Client: My target is an organic solvent tolerance-like N-terminal domain-containing protein from Halobacteriovoraceae, possibly just one domain of it.

Target sequence: MKKKILVPLFMSLLPFTSLMASEATILKVSKTINSKNVLHYKVEYDERTCEIRSDVFADWKMGEEDGRWKPLSESAGFIEKPLRPHSSILSGSEVIFVTESMNEFASKKIIDHEQVTVRAERDESGNCSLTNEIIIKGRRFNVTQLHSKVTIFGSVKWVEVYAEDESGKQVKMKF

Starting minibinder, 65 residues: SEVRRRLEAGIYAEFRYYRESPNQGEPAMDEVERRVNALFAEARRLDPSISNWRFDQIVYEARNA

In silico complex, binder last:
């Protein structure tokens, strides 16, 4: 729960930092024409509980705007519509989302399914790790970046996928 | 500005040309894309304030006109 509820009797025992959500980038998207503009898909999560606290949202890093971040949700709608995430929280450790662009990738068999799973799990050191799961030719990947050539007609010509496989090995695939 | 308006008009004209063309398909789309990219490159040279985001916006609108 993101609401700050103070219990008067034990207020001095509640650590201030435990009430703040952290933010994680779970997927980057870029295009050849707009390579300076990188879209980050993100979730908010609670580091202490390792629980996802938000739907997936997205921010632009706009190279021509002094590298400042701009929320995708503040855009006019038509230009950013294919990138808008439609997400559902499944549990405290799992959220799913889809975009029209991911649906296009699935229809072209670049990825097996348009639905992207995001998971929060503690690693061996006890740190909360936020990763995605995208299935490509039956194998699970944590995809760090999708870099694509999208035509002015909206067609995907090719996609470069930068990912970690199940063993943690960095891989690059082109479709 | 005048450069931006010319860019917009040129991009709209290219998509209209394509929609009204009897020969459609990937080669024709590639040719339109080359000409649109050339219009953008020239517009940027004349008016550097025209952003990639603005270009994408014009293209989206022209494609759906």
């Amino acid at each position: 729960m993101k609401k700050k509820i103070l219990v008067p009797l034990f207020m001095s025992l509640l650590p201030f930092t435990s009430l703040m959500a952290s933010e994680a980038t779970i997927l980057k998207v870029s295009k050849t024409i707009n390579s300076k503009n990188v879209l980050h898909y993100k979730v908010e999560y609670d580091e202490r509980t390792c629980e996802i606290r938000s739907d997936v949202f997205a921010d632009w890093k706009m190279g021509e705007e002094d590298g400042r971040w701009k929320p995708l949700s503040e855009s006019a709608g038509f230009i950013e519509k294919p990138l808008r995430p439609h997400s559902s929280i499944l549990s405290g450790s799992e959220v799913i989302f889809v975009t029209e662009s991911m649906n296009e990738f699935a229809s072209k068999k670049i990825i097996d399914h348009e639905q992207v799973t995001v998971r929060a799990e503690r690693d061996e050191s006890g740190n909360c790790s936020l990763t995605n799961e995208i299935i490509i030719k039956g194998r699970r990947f944590n995809v760090t970046q999708l870099h694509s050539k999208v035509t002015i007609f909206g067609s995907v010509k090719w996609v470069e996928v930068y990912a970690e496989d199940e063993s943690g090995k960095q891989v690059k695939m082109k479709f | 500005s005048e450069v931006r308006r010319r860019l917009e008009a040129g991009i709209y004209a290219e998509f209209r040309y394509y929609r009204e063309s009897p020969n459609q398909g990937e080669p024709a789309m590639d040719e339109v894309e080359r000409r649109v990219n050339a219009l953008f490159a020239e517009a940027r040279r004349l008016d550097p304030s025209i952003s990639n985001w603005r270009f994408d916006q014009i293209v989206y609108e022209a494609r759906n006109a």

Where does the binder sit?

Consultant: All three binder helices meet a target loop carrying Ile152 and Phe153, near the target's Lys149 and Lys157. Helix 3 also reaches the target's Asn34, Met62, Glu64 and Phe78. Every structure and binding effect here comes from computation, not experiment. Each step mutates the parent sequence, meaning the best binder so far.

Client: Could Ser51→Val with Asn52→Leu cost the binder some grip?

Consultant: Yes, the predicted grip loosens greatly, and no reliable pose emerges. Loop residue Ser51 only grazes the target's Glu64, but Asn52, on helix 3, hydrogen-bonds to it and rests against the target's Asn34. Two greasy side chains may suit this polar patch poorly.

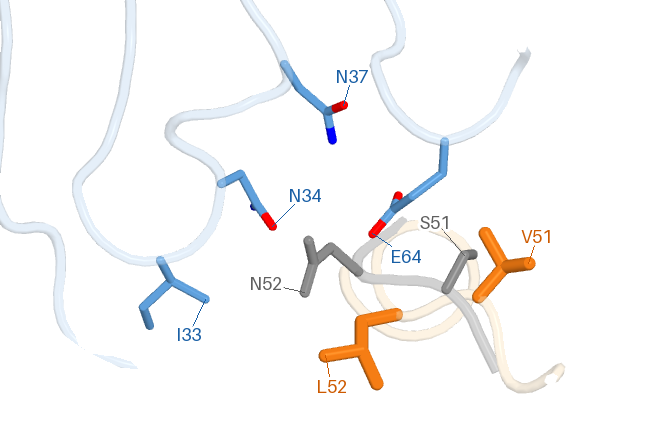
Ser51→Val and Asn52→Leu overlaid on the parent's pose near target Asn34 and Glu64, with old side chains gray, new ones orange and target residues blue. Each close-up shows one of several predicted models, with close polar atoms joined by dashes; the description keeps to bonds found in a majority of the models.

Client: I'm considering ordering Phe15→Trp, Gln57→Met and Tyr60→Leu together. Better or worse?

Consultant: Far worse by prediction, with no dependable placement. In the parent, Phe15 on helix 1 packs against the target's Ile152 and Phe153, Tyr60 meets the target's Phe78, and Gln57 has no steady partner. Crowding the loop or losing an aromatic pairing could be responsible.

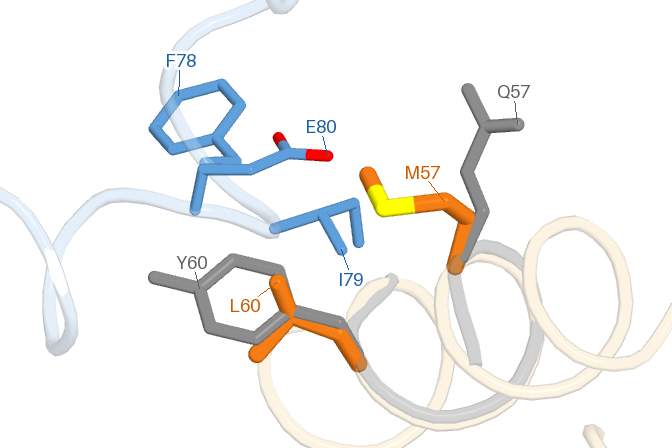
Tyr60→Leu and Gln57→Met overlaid on the parent's pose, near target Phe78 and Ile79.

Client: Is Asp56→Leu with Gln57→Phe an improvement?

Consultant: No, it's a large predicted step backward, leaving the pose uncertain. Asp56 only brushes the target's Asn34, and Gln57 holds nothing steadily, so lost contacts don't explain it.

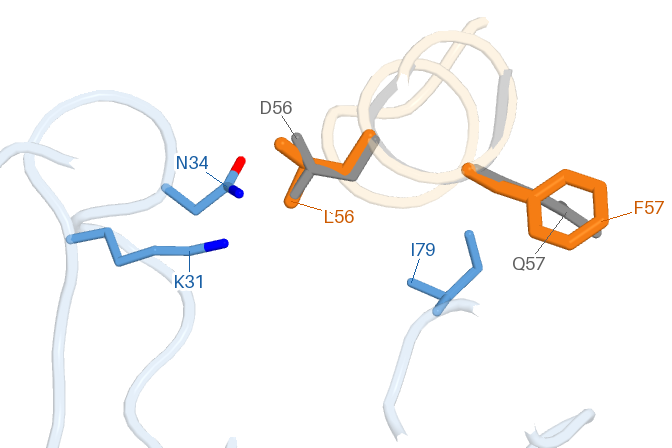
Asp56→Leu and Gln57→Phe overlaid on the parent's pose, near target Asn34 and Ile79.

Client: Might Trp53→Val with Tyr60→Leu weaken the hold?

Consultant: Yes, the modelled hold weakens, and the binder finds no convincing position. These helix 3 aromatics lie against the target's Met62 and Phe78, respectively. Smaller side chains probably cannot cover the same surface.

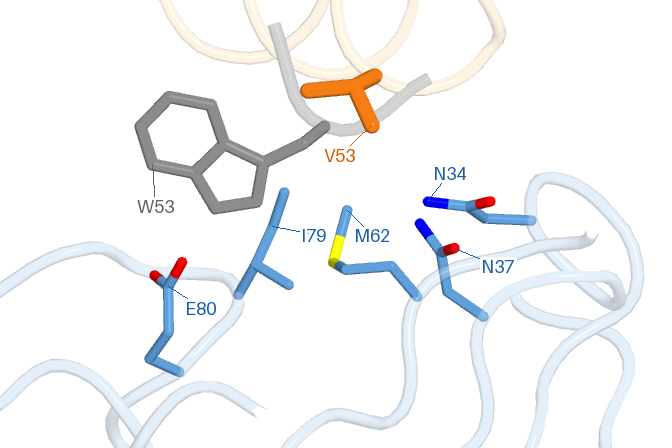
Trp53→Val with target Asn34, Asn37, Met62 and Ile79.

Client: Would Glu33→His with Tyr60→Phe bind better or worse?

Consultant: Much worse, according to the prediction, with no trustworthy pose. Glu33, on helix 2, forms a salt bridge with the target's Lys149, packs against its Thr151 and Ile152, and hydrogen-bonds to that isoleucine's backbone. Histidine lacks the negative charge, a likely cost, though Tyr60 also loses its hydroxyl.

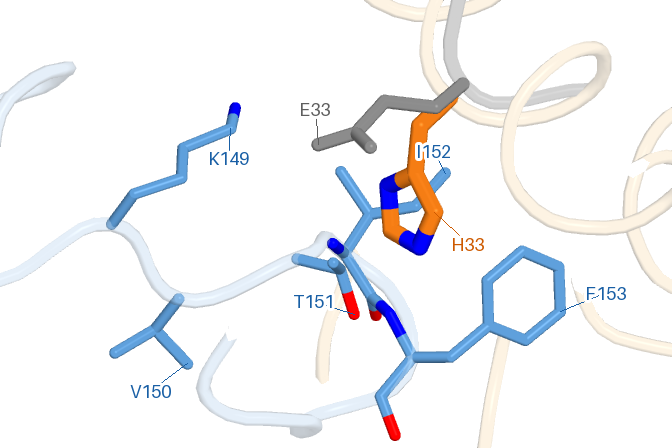
Glu33→His overlaid on the parent's pose, near target Lys149, Thr151 and Ile152.

Client: Does Glu33→Leu with Arg63→Lys improve on the parent sequence?

Consultant: No, it's a major computed setback, and the docking is unresolved. Leucine can make neither Glu33's salt bridge nor its hydrogen bond. Arg63, on helix 3, touches the target's Phe153 and hydrogen-bonds to its Ile152 backbone; lysine keeps the charge but may not reproduce that geometry.

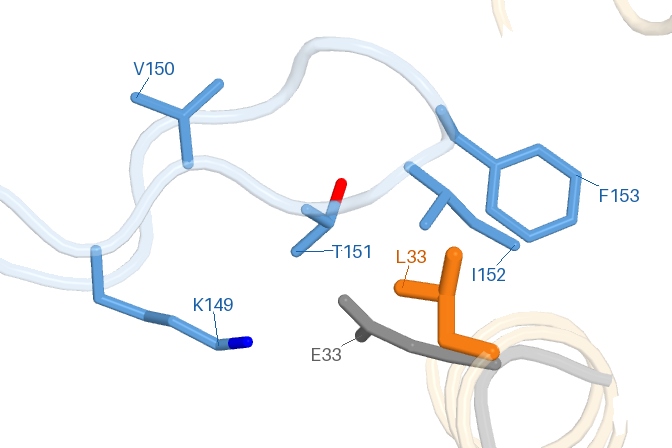
Glu33→Leu overlaid on the parent's pose, near target Lys149, Thr151 and Ile152.

Client: Could Tyr18→Ile, Asn52→Asp and Asp56→Gln loosen the grip?

Consultant: No, the predicted grip tightens, and this becomes the parent sequence. Gln56, longer and neutral, packs against the target's Ile33 and Phe78, where aspartate merely grazed its Asn34. That plausibly outweighs two apparent costs: Ile18 has less contact with the target's Phe153, and Asp52 trades a hydrogen bond to the target's Glu64 for a like-charge approach, though its backbone bond survives. No mutation is isolated here.

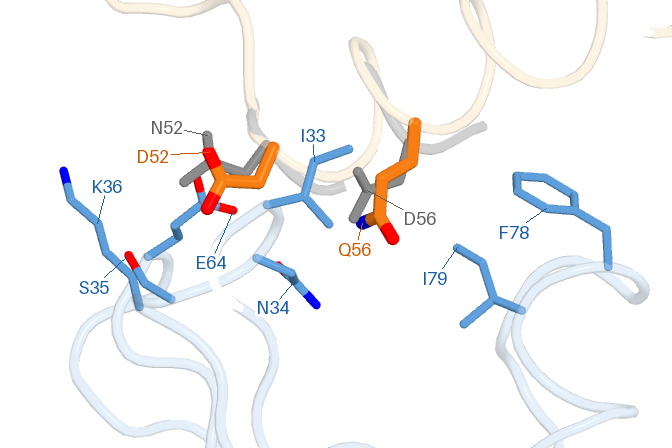
Asn52→Asp and Asp56→Gln with target Ile33, Asn34, Glu64 and Phe78.

Client: If I order Glu33→Asp with Val59→Ile, should I expect better or worse binding?

Consultant: Better; predicted binding improves, and both carry forward. Asp33 keeps glutamate's contacts, including the salt bridge to the target's Lys149, while Ile59 still packs against the target's Ile152. The binder's Asp52 gains a hydrogen bond to the target's Ser35 backbone. A shorter acid and a larger hydrophobe may seat the loop more snugly.

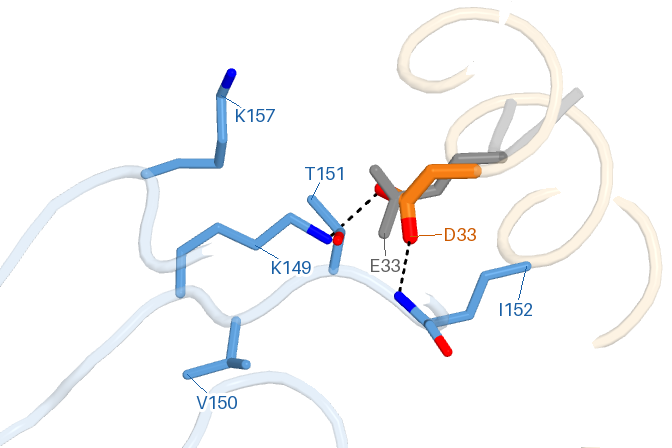
Glu33→Asp with target Lys149, Thr151 and Ile152.

Client: Is Val36→Met with Arg63→Trp an advance?

Consultant: No, the prediction is far poorer, with no settled pose. Val36 on helix 2 packs against the target's Ile152, and Arg63 bonds to that residue's backbone. Methionine may crowd the loop, and tryptophan is unlikely to replace arginine's bond.

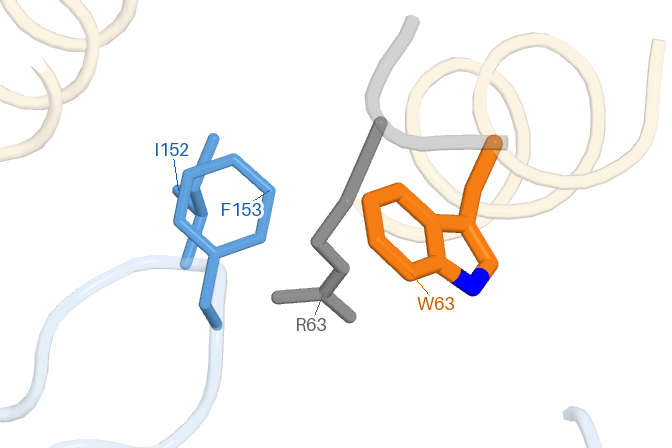
Arg63→Trp with target Ile152 and Phe153.

Client: Could Asn37→Trp with Trp53→Met cost some grip?

Consultant: Yes, the computed grip slackens. The binder's new Trp37 reaches the target's Ile33, where asparagine only skimmed its Lys149 and Ile152. But Met53 keeps the target's Trp60 and Met62 while losing its Ile79, and the binder's Asp33 stops packing against the target's Ile152. The added contact apparently doesn't compensate.

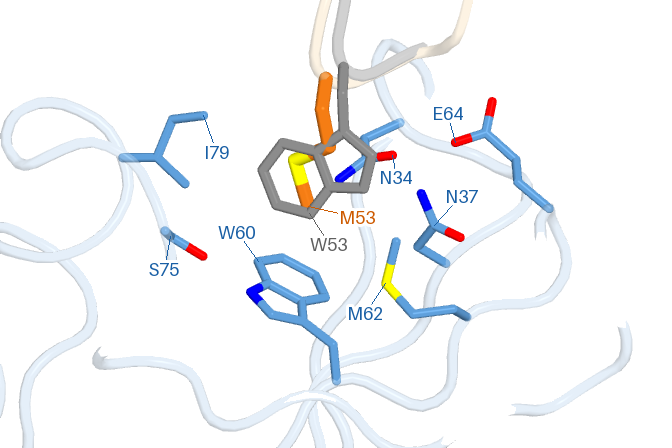
Trp53→Met with target Trp60, Met62 and Ile79.

Client: Would Val32→Glu with Trp53→Tyr be a better or worse order?

Consultant: Worse; predicted binding drops sharply. Val32 packs against the target's Phe153, whereas glutamate only grazes its Ile152, probably because a charge suits this greasy loop poorly. Tyr53 meets the target's Ala76 and Ile79 but gives up its Trp60 and Met62.

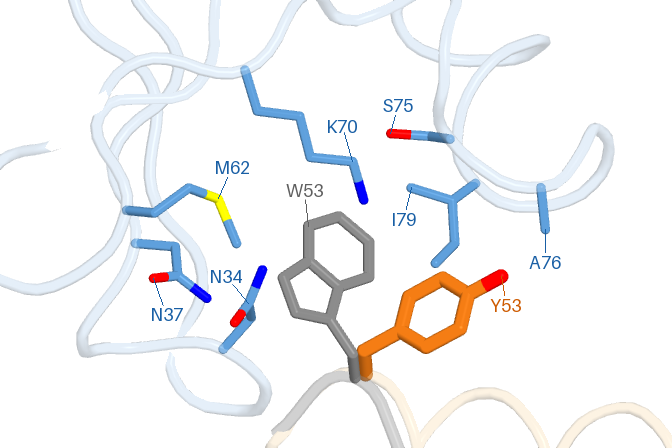
Trp53→Tyr with target Met62, Ala76 and Ile79.

Client: Is Asp33→Glu with Gln56→Asp an improvement?

Consultant: No, restoring these starting residues is a big predicted step backward. Glu33 makes the same contacts as aspartate. Asp56 hydrogen-bonds to the target's Asn34 but abandons its Ile33, Phe78 and Ile79, and the binder's Asp52 loses its bond to the target's Ser35. The lost packing is the likelier explanation.

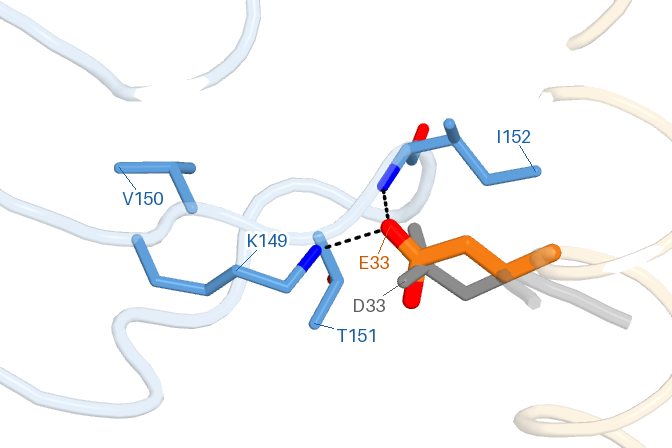
Asp33→Glu with target Lys149, Thr151 and Ile152.

Client: Might Ala28→Leu with Gln56→Glu loosen the hold?

Consultant: Yes, the modelled hold loosens. Neither residue at binder position 28 touches the target steadily. Glu56 resembles glutamine in shape but loses the target's Phe78, perhaps because charge is unwelcome there. The binder's Asp33 packing and Arg63 hydrogen bond with the target's Ile152 also disappear.

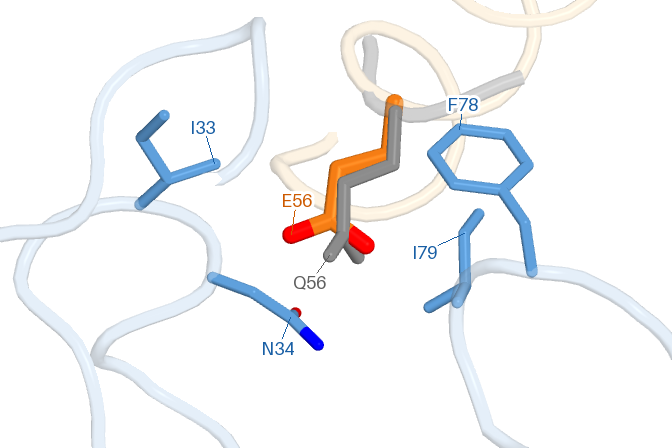
Gln56→Glu with target Ile33, Asn34, Phe78 and Ile79.

Client: What about ordering Met29→Lys with Phe40→Ala: better or worse?

Consultant: Better in the prediction, so this is the new parent sequence. On helix 2, Lys29 packs against the target's Phe153 as methionine did, while position 40 has no steady target contact either way. The binder's Arg44 loses both a repulsive approach to the target's Lys36 and a salt bridge to its Glu64. These contacts don't clearly explain the gain.

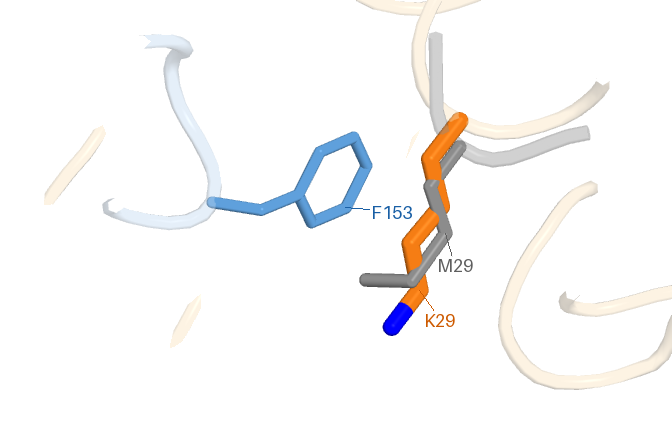
Met29→Lys with target Phe153.

Client: Does Val36→Leu with Gln56→Leu beat the parent sequence?

Consultant: No, computed binding falls steeply. Leu36 still packs against the target's Ile152, but the binder's Arg63 loses its bond to that residue's backbone, suggesting the extra bulk shifts the loop. Leu56 keeps the target's Ile33, Asn34 and Ile79 but misses its Phe78, so hydrophobicity alone seems insufficient.

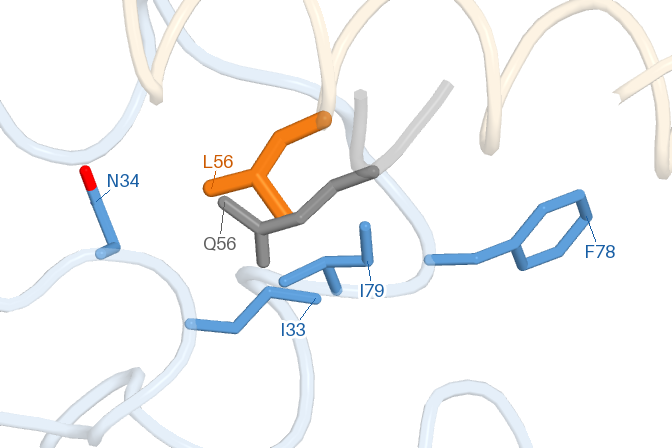
Gln56→Leu with target Ile33, Asn34, Phe78 and Ile79.

Client: Could Asp33→His, Phe55→Met and Tyr60→Phe weaken the grip?

Consultant: Yes, the predicted grip weakens drastically, with no credible pose. Histidine again removes the acid facing the target's Lys149. Phe55 and Tyr60, which lie against the target's Ile33 and Phe78, change too, so the blame cannot be divided.

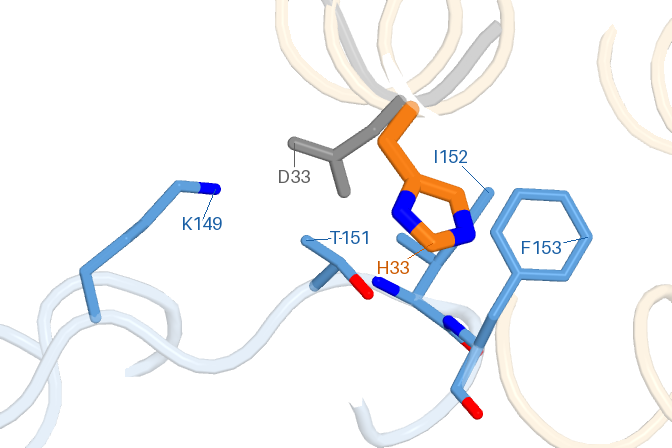
Asp33→His overlaid on the parent's pose, near target Lys149, Thr151 and Ile152.

Client: Would Asp30→Tyr with Val32→Met bind better or worse?

Consultant: Far worse, as modelled, and its placement is unclear. Tyrosine cannot supply Asp30's salt bridge to the target's Lys157, and methionine may be too long for Val32's place against the target's Phe153.

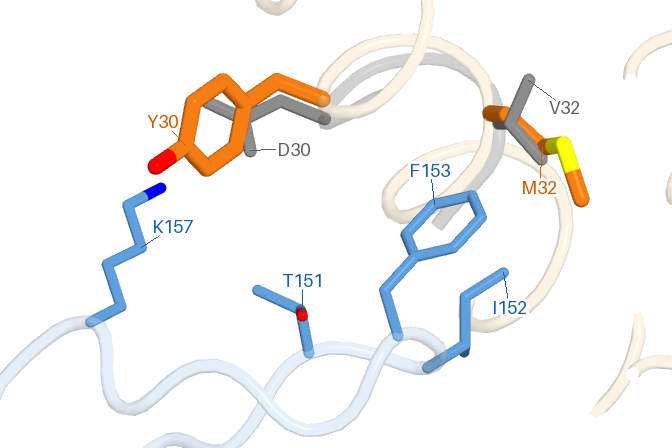
Val32→Met and Asp30→Tyr with target Ile152, Phe153 and Lys157.

Client: Is Glu26→Ile, Trp53→Gln and Arg63→Tyr an improvement?

Consultant: No, it's a large predicted decline, without a reliable pose. Glu26 now only skims the target's Ser155 and Lys157. The likelier costs are Trp53's broad packing across the target's Asn34, Asn37, Trp60, Met62 and Ile79, and Arg63's bond to the target's Ile152 backbone.

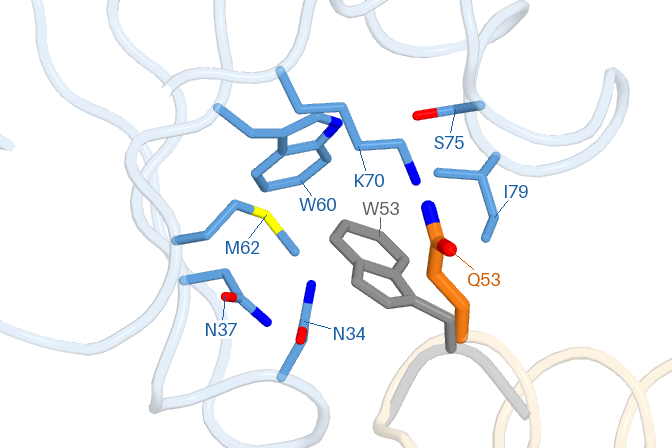
Trp53→Gln overlaid on the parent's pose, near target Asn37, Trp60, Met62 and Ile79.

Client: Could Asp33→Glu, Val36→Lys and Tyr60→Asp cost some grip?

Consultant: Yes, a great deal in the prediction, and no firm pose remains. Glu33 could reach the target's Lys149 in earlier designs, so I suspect the new charges more. They replace Val36 against the target's Ile152 and Tyr60 against its Phe78, both nonpolar partners.

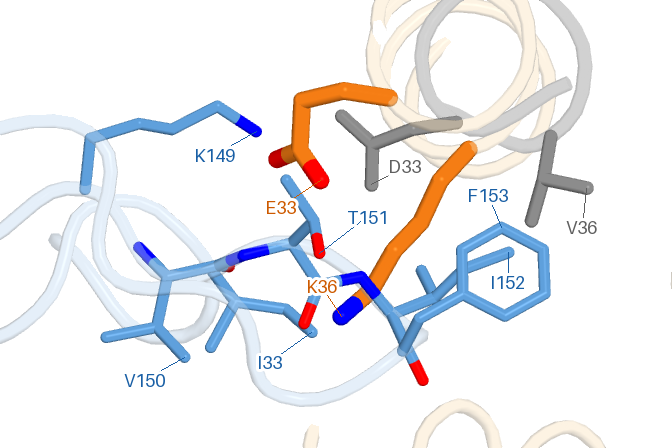
Asp33→Glu and Val36→Lys overlaid on the parent's pose, near target Lys149, Ile152 and Phe153.

Client: Which design comes out best overall?

Consultant: The one carrying Tyr18→Ile, Met29→Lys, Glu33→Asp, Phe40→Ala, Asn52→Asp, Asp56→Gln and Val59→Ile. It is predicted to bind far better than the starting binder, with a confidently modelled interface.

Its sequence: SEVRRRLEAGIYAEFRYIRESPNQGEPAKDEVDRRVNALAAEARRLDPSISDWRFQQIIYEARNA

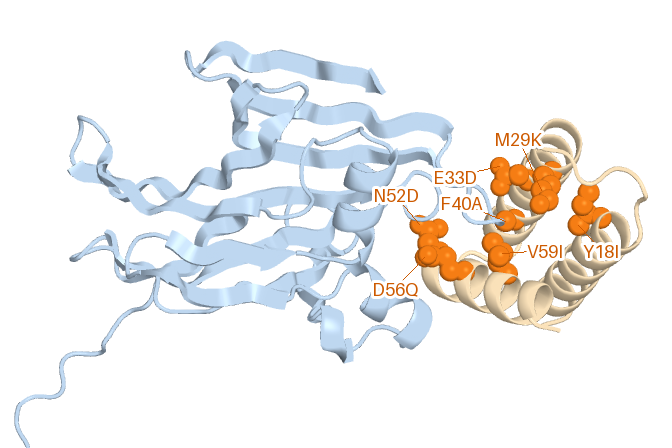
The whole final complex, with the target pale blue, the binder pale orange and side chains that differ from the start as orange spheres.

Client: So what does this target want from a binder?

Consultant: The predictions favor a close nonpolar fit around the target's Ile152 and Phe153, supplied by the binder's Phe15, Ile18, Val32, Val36 and Ile59, with Lys29 alongside. They favor acids at binder positions 30 and 33, facing the target's Lys157 and Lys149, and Arg63 for a hydrogen bond to the loop's backbone.

Along helix 3, they favor Trp53 across the target's Trp60, Met62 and Ile79, Phe55 against its Ile33, and Tyr60 against its Phe78. Position 52 seems to suit a small polar residue beside the target's Asn34, and position 56 a neutral glutamine spanning the target's Ile33, Asn34, Phe78 and Ile79.

Since mutations always come in groups, each preference is an inference. Still, the predictions argue against enlarging or charging binder positions 32 and 36, removing the acids at 30 and 33, putting an acid or leucine at 56, or replacing Trp53, Tyr60 or Arg63.